Mutating a nanobody against a response regulator receiver domain

The starting design is a nanobody modelled against a response regulator receiver domain-containing protein from Bacteroidota.

Target sequence: MLYHNILLIDDDEDDLEIFQAALQSVTSSVECKTFVKASEALLKLTSKTLIPDLIFLDLNMPVISGQEFLMTIKKDEFLRDIPVIVFSTSSSSRTAEEARNLGAHAFVTKPDNFEDFKRILKSYLGLS

Starting nanobody: QVQLVESGGGSVQAGGSLRLSCAASGSTSGIANMAWFRQAPGKGREGVAVINLLIYYADAVKGRFTISQDNAKNTLYLQMNSLKPEDTAMYYCAALDFPSVGDGAFFPEMYDYWGQGTQVTVSS

Structure prediction before any mutation:
Amino acid sequence: MLYHNILLIDDDEDDLEIFQAALQSVTSSVECKTFVKASEALLKLTSKTLIPDLIFLDLNMPVISGQEFLMTIKKDEFLRDIPVIVFSTSSSSRTAEEARNLGAHAFVTKPDNFEDFKRILKSYLGLS
Amino acid sequence: QVQLVESGGGSVQAGGSLRLSCAASGSTSGIANMAWFRQAPGKGREGVAVINLLIYYADAVKGRFTISQDNAKNTLYLQMNSLKPEDTAMYYCAALDFPSVGDGAFFPEMYDYWGQGTQVTVSS
Repeated sequence: MLYHNILLIDDDEDDLEIFQAALQSVTSSVECKTFVKASEALLKLTSKTLIPDLIFLDLNMPVISGQEFLMTIKKDEFLRDIPVIVFSTSSSSRTAEEARNLGAHAFVTKPDNFEDFKRILKSYLGLS
Repeated sequence: QVQLVESGGGSVQAGGSLRLSCAASGSTSGIANMAWFRQAPGKGREGVAVINLLIYYADAVKGRFTISQDNAKNTLYLQMNSLKPEDTAMYYCAALDFPSVGDGAFFPEMYDYWGQGTQVTVSS
């Protein structure tokens, strides 16, 4: 029920820092690995070097988009069961619908305040 | 199938209050988001309030409207205080079985289930 090993994929280093700060403020028992490149994350996942139980994914990334990452993960027999929460800086009905159709567990517009970030993390990590 | 039935609409003078209800029935266990939308004549549907993991309000109603939910009764409520003529619209209850949080919760095209609507009319 409680997630222990999460993966965050986002090419924006400021967003990575904010996420990690929010995570540290709500828990000390969850390990978080971060990647700025989806291709590095895919290599670690397919080689089983990383075995996360939850993935947070930004869709707007260079080279390999978040959509491509999500499609790749959901086609894999072993990786497709890992829940993927899409975190997006801009919201549009197209982006949210794409996340849903590609098999994301949830679509989240990145909050603009730290307290909402903490509330969202507590909810998805089962900490409330 | 999920069925949504709104009630509580009516006419009220500006400054007044109304409380809308939305009863959900059917296969409700998979619903992640419940929301109120409204549509004024000649306009598209716009989000008013959403409840899921968090509660979100449109800027135009913040501080005046309160969304709440009674899970035991599968009923969604919208308490509308300090009503203004620009709040005049058909109000719709909507439900979605995919968690969508933040601004993304206000996309009407994402919602799978809709009620028939209840009219709210605010006279000056």

All structures and effects described here come from computation, not experiment. Residues are numbered sequentially along each chain, without an antibody scheme.

CDR3 supplies most of the interface. Its P99 and V101 form backbone hydrogen bonds along the target strand from A106 to T109, while its F98 lies between that strand and the target's helical R100. Binder D97 and D112 form salt bridges with R100, and binder F107, E109 and M110 cover the target's S91 to E97 stretch. In CDR2, L53 and L54 rest on another target helix, around R119 to Y124.

Each mutant is built on and compared with the template, the best design so far.

Problem 1. How does F98→W/S100→L/D103→N, all in CDR3, compare with the start?

Solution. It comes out far ahead in the prediction and becomes the template. W98 keeps the phenylalanine's contacts, adds target A96 and H105, and hydrogen-bonds to the target backbone at A104 and H105. L100 lies against target F107, which serine only grazed, while position 103 stays peripheral. Added nonpolar contact and the indole NH probably help, though no mutation is tested alone.

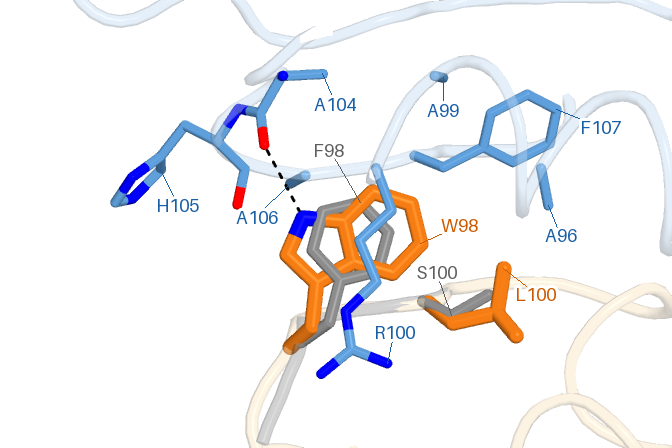
F98→W/S100→L near target A96, R100 and A104 to F107, with old side chains gray, new ones orange and target residues blue. Here and below, any dashes link polar atoms that lie close in one sampled model; the text counts only contacts that most of the models share.

Problem 2. What follows from L53→Y/D112→S, in CDR2 and CDR3?

Solution. The mutant falls behind in the prediction. Tyrosine keeps target S123 and Y124 but loses leucine's contact with I120, and the short, neutral serine gives up the salt bridge to target R100. Either loss could be responsible.

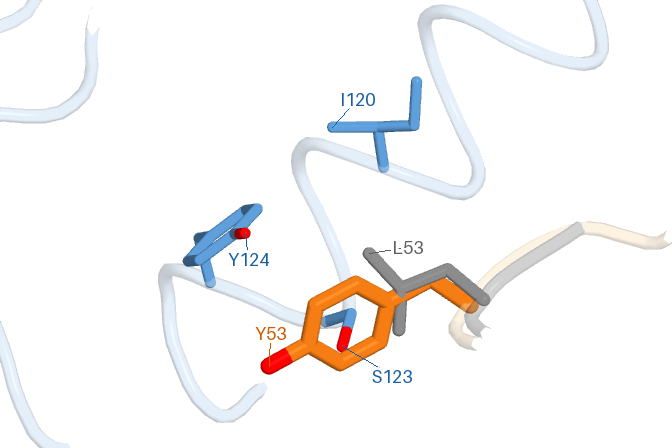
L53→Y beside target I120, S123 and Y124.

Problem 3. How does L96→S/F107→I in CDR3 fare?

Solution. It comes out behind. Position 96 hardly reaches the target either way. I107 keeps target S91 and S93 but loses S92, and binder E109 loses its hydrogen bond to S93. Gains at binder W98 and G104 apparently do not compensate.

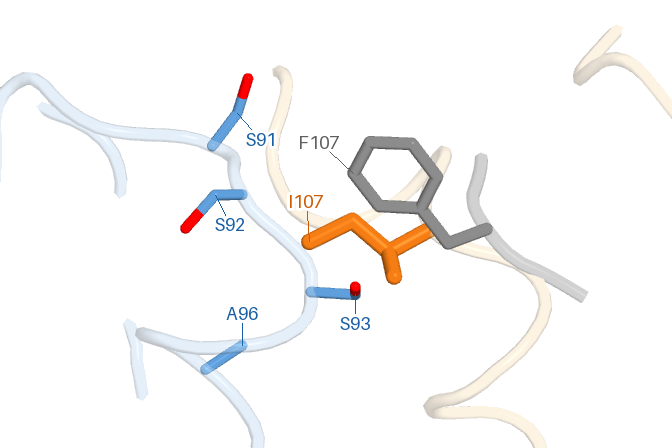
Binder F107→I beside target S91, S92, S93 and A96.

Problem 4. What does L96→H/V101→S do in CDR3?

Solution. This mutant lands far behind, with no reliable placement on the target. Valine favors an extended backbone and rests on target V108, so serine may undermine the strand pairing. The histidine could also contribute.

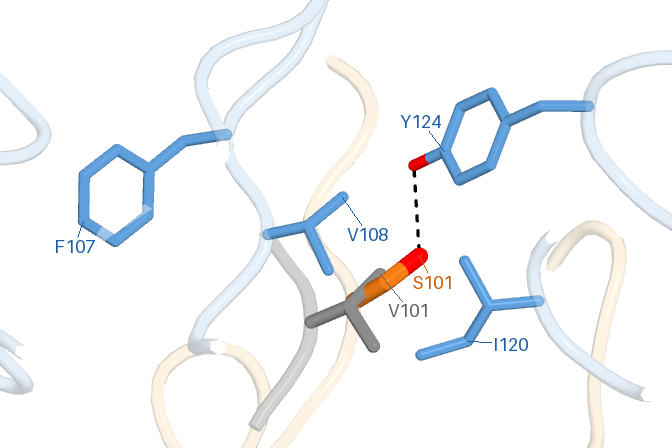
V101→S with target F107, V108, I120 and Y124.

Problem 5. Where does the CDR3 mutant L96→S/L100→M/V101→I stand?

Solution. It comes out about level, and the template stays. I101 preserves the backbone pairing and extends to target I120 and Y124. However, M100 only brushes target F107, binder L53 loses target Y124, and binder D97 loses its salt bridge. The gains and losses may cancel.

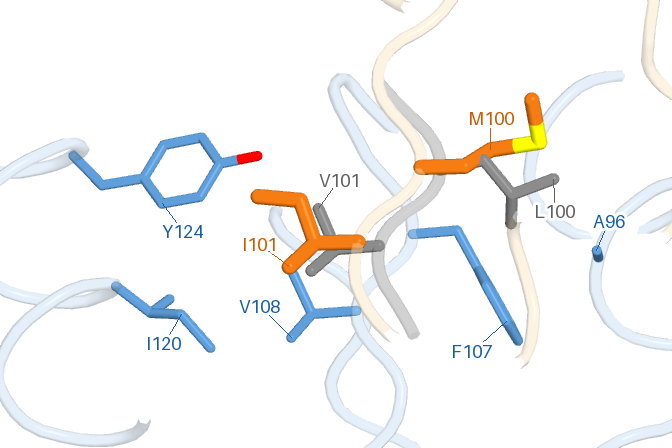
L100→M/V101→I among target A96, F107, V108, I120 and Y124.

Problem 6. What is the effect of W98→F/P99→L in CDR3?

Solution. The prediction puts it behind. F98 lacks tryptophan's hydrogen bonds to the target backbone and its contact with target A96. L99 keeps proline's contacts and adds target Y124, so the smaller ring at 98 is the likelier cause.

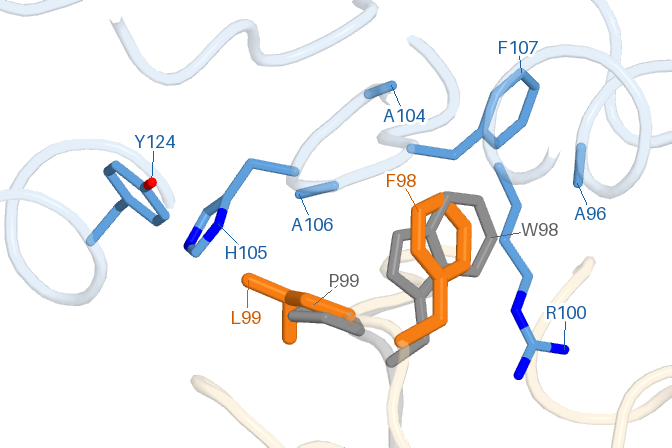
W98→F/P99→L near target A96, R100, A104 to F107 and Y124.

Problem 7. How does N103→D/F107→D in CDR3 compare?

Solution. It comes out ahead and is the new template. D103 restores the starting residue and remains marginal. D107 trades the ring's contacts with target S91 and S92 for a hydrogen bond to S93, which binder E109 releases. The binder backbone also gains hydrogen bonds, from G104 to target S91 and from V101 to target T109. A small polar residue plausibly suits this serine-rich patch, though the mutations are not separated.

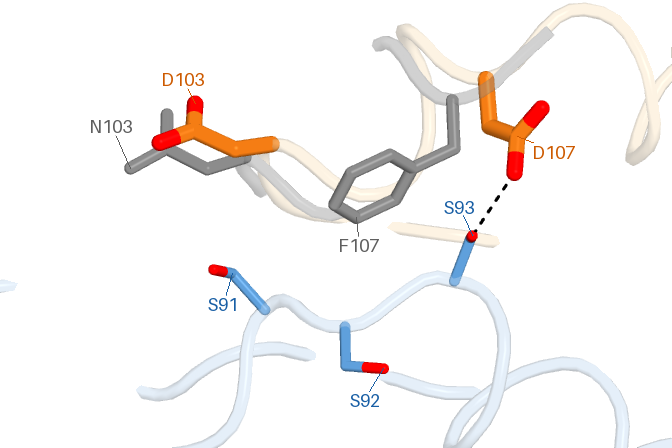
Binder N103→D/F107→D beside target S91, S92 and S93.

Problem 8. What happens with L54→N/W98→P/G104→H, spanning CDR2 and CDR3?

Solution. The mutant drops far behind, and its position is uncertain. In the template, L54 touches target D116, W98 fills the space between helix and strand, and G104 bonds to target S91. Proline cannot stand in for the indole, but any of these changes could do harm.

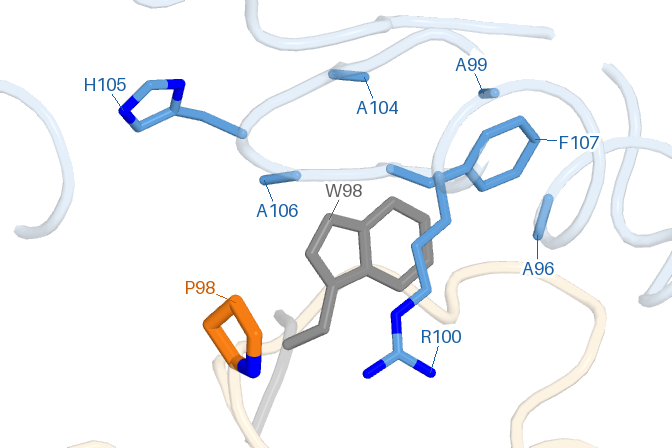
W98→P laid onto the template's pose, near target A96, R100 and A104 to F107.

Problem 9. Where does W98→N/P99→R in CDR3 land?

Solution. It is far behind in the prediction, without a dependable binding mode. Asparagine can donate hydrogen bonds but lacks the broad ring that lay against target A96, R100 and H105 to F107. Polarity alone seems insufficient, although R99 may share the blame.

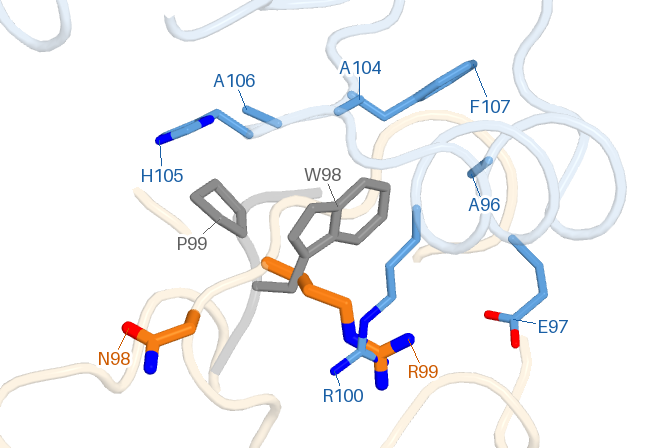
W98→N/P99→R laid onto the template's pose, near target A96, E97, R100 and A104 to F107.

Problem 10. What comes of W98→D/G104→D in CDR3?

Solution. This pair comes out far behind, and no convincing complex emerges. Aspartate at 98 would put a charge in a largely nonpolar site, facing backbone carbonyls to which it cannot donate. Replacing G104 might also disturb the loop at target S91.

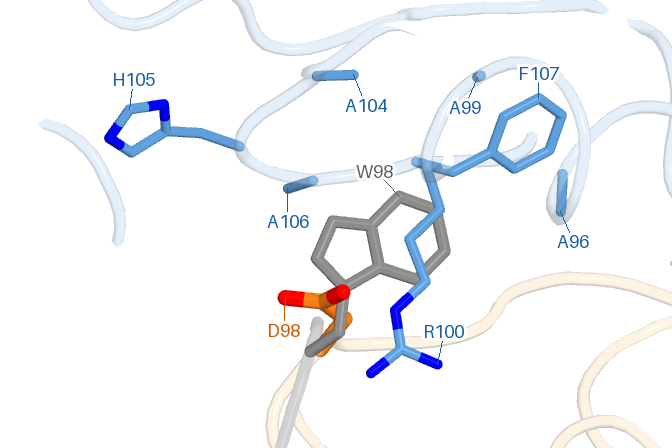
W98→D laid onto the template's pose, near target A96, A99, R100 and A104 to F107.

Problem 11. How does D97→G/W98→F in CDR3 fare?

Solution. It finishes behind the template. Glycine forfeits the salt bridge to target R100, and F98 again loses target A96 and the hydrogen bonds to A104 and H105. Both mutants that restore phenylalanine trail, suggesting that the indole matters.

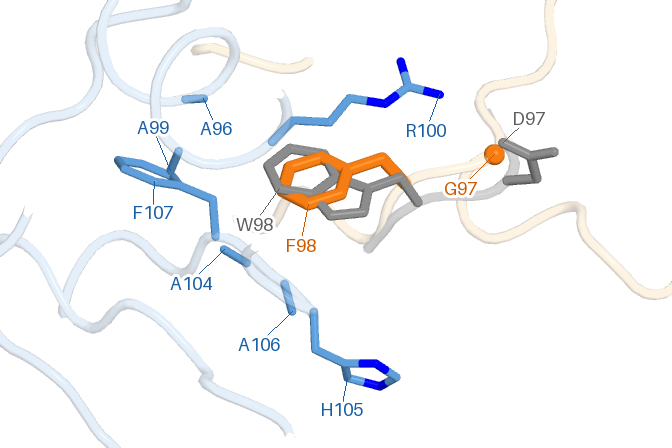
D97→G/W98→F near target A96, R100 and A104 to F107.

Problem 12. What does P99→R/M110→L/D112→P do in CDR3?

Solution. The prediction places it behind. R99 retains proline's contacts, but L110 loses target A96 and E97, and P112 abandons the salt bridge to target R100. Binder L100 also shifts from target F107 to A96. Reduced contact with the helix is a plausible cause.

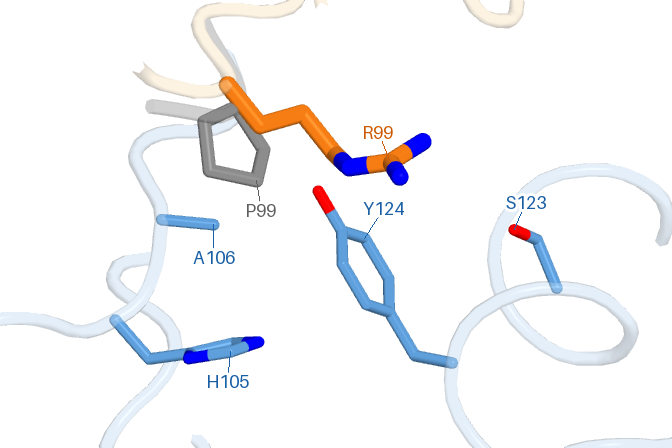
P99→R beside target H105, A106, S123 and Y124.

Problem 13. How does L53→A/L96→D, in CDR2 and CDR3, compare?

Solution. It comes out far behind and cannot be placed with confidence. Alanine is probably too short to cover target I120, S123 and Y124 as leucine does. L96 scarcely meets the target, so contacts would not explain any harm from D96.

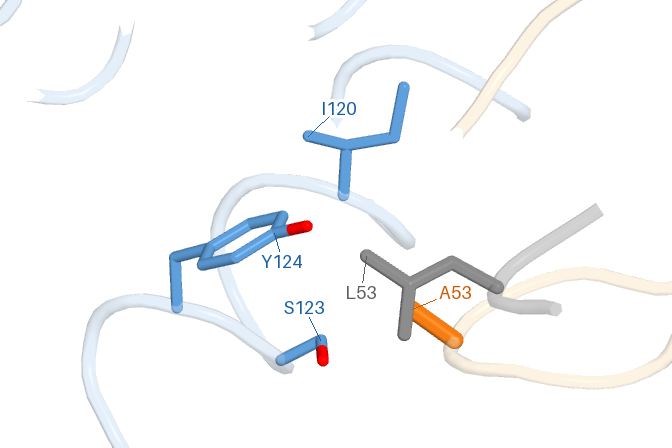
L53→A laid onto the template's pose, beside target I120, S123 and Y124.

Problem 14. What follows from L54→K/V101→Y/G104→L, across CDR2 and CDR3?

Solution. The mutant ends far behind in the prediction. K54 gains a salt bridge to target D116, and Y101 keeps the strand pairing. However, L104 replaces glycine's backbone bond to target S91 with side-chain contacts, and binder D107 loses target S93. Bulk at 104 may push the loop off the serine patch.

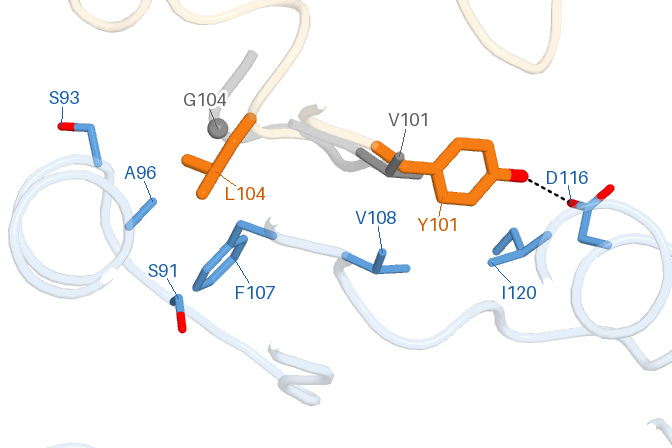
V101→Y/G104→L among target S91, S93, F107, V108, D116 and I120.

Problem 15. Where does V101→W/D112→Q in CDR3 stand?

Solution. It falls far behind. W101 keeps the pairing and spreads onto target T109, P111 and I120, while binder L53 loses I120. Neutral Q112 cannot maintain the salt bridge to target R100. Crowding, lost charge or both may outweigh the added contact.

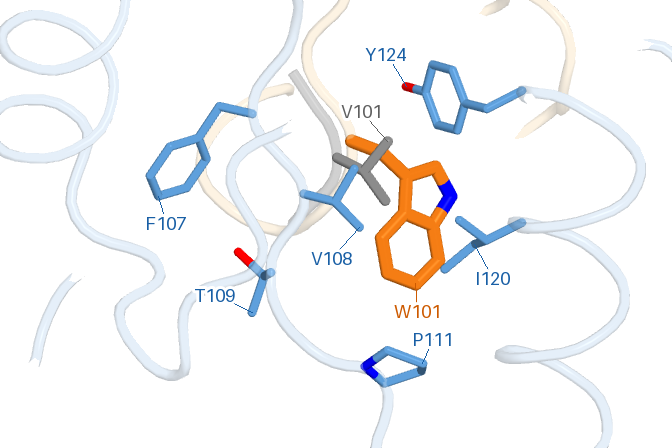
V101→W with target F107 to T109, P111, I120 and Y124.

Problem 16. What is the effect of D97→L/P99→L in CDR3?

Solution. This mutant comes out ahead in the prediction and becomes the template. L99 keeps the backbone bond to target F107 and reaches Y124, while binder L54 gains target I120. That nonpolar contact seems to outweigh losing the D97 salt bridge and a hydrogen bond from V101 to target T109. The result also points to W98→F as the liability in Problems 6 and 11.

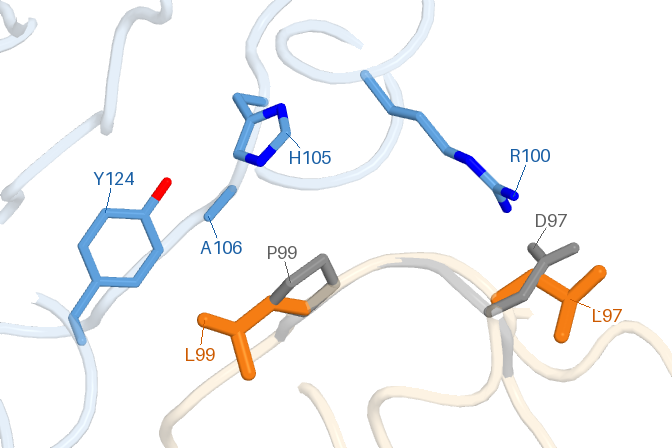
D97→L/P99→L near target R100, H105, A106 and Y124.

Problem 17. What happens with W98→D/L100→F in CDR3?

Solution. It comes out far behind, with no trustworthy arrangement on the target. The effect of replacing L100, which lay against target F107, cannot be separated. Still, every mutant without an aromatic ring at 98 fares this way, implicating the aspartate.

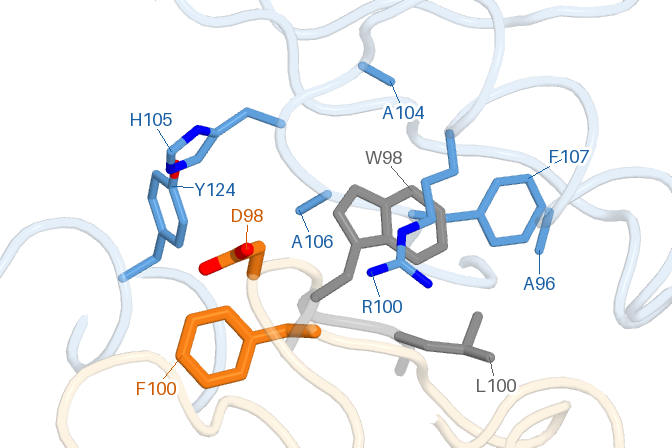
W98→D/L100→F laid onto the template's pose, near target A96, R100, A104 to F107 and Y124.

The best design overall is the mutant from Problem 16. It carries D97→L/F98→W/P99→L/S100→L/F107→D and comes out far ahead of the start, with a confidently predicted interface.

Final nanobody: QVQLVESGGGSVQAGGSLRLSCAASGSTSGIANMAWFRQAPGKGREGVAVINLLIYYADAVKGRFTISQDNAKNTLYLQMNSLKPEDTAMYYCAALLWLLVGDGAFDPEMYDYWGQGTQVTVSS

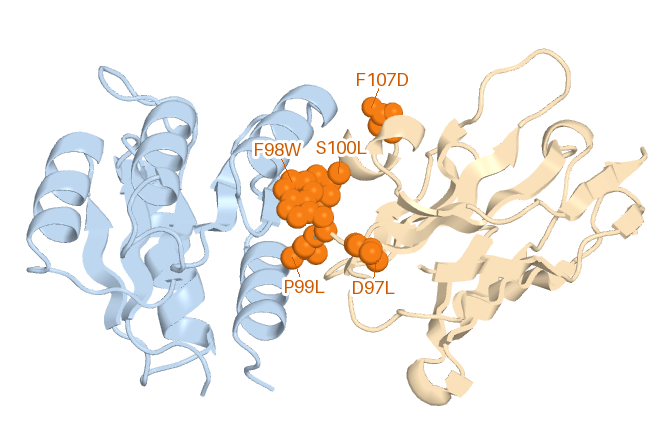
The whole final complex, with the target pale blue, the binder pale orange and side chains that differ from the start as orange spheres.

The predictions favor a CDR3 that pairs its backbone with target F107 and T109 and anchors tryptophan at binder position 98 between helix and strand. Around it, they favor leucines at binder 99 and 100, against target Y124 and F107, and a compact branched residue at 101, where valine serves and isoleucine appears tolerated. CDR2 leucines at 53 and 54 extend the nonpolar contact around target I120.

At the polar edge, the favored binder has G104 and D107 facing target S91 and S93, M110 against the target helix at E97, and D112 paired with target R100. The salt bridge from binder 97 appears dispensable.

Because the mutations come in groups, the warnings are inferences. The predictions discourage replacing binder W98, especially with a nonaromatic residue, removing the charge at 112, adding a side chain at 104, changing L53 to alanine or tyrosine, and putting serine or a large aromatic at 101.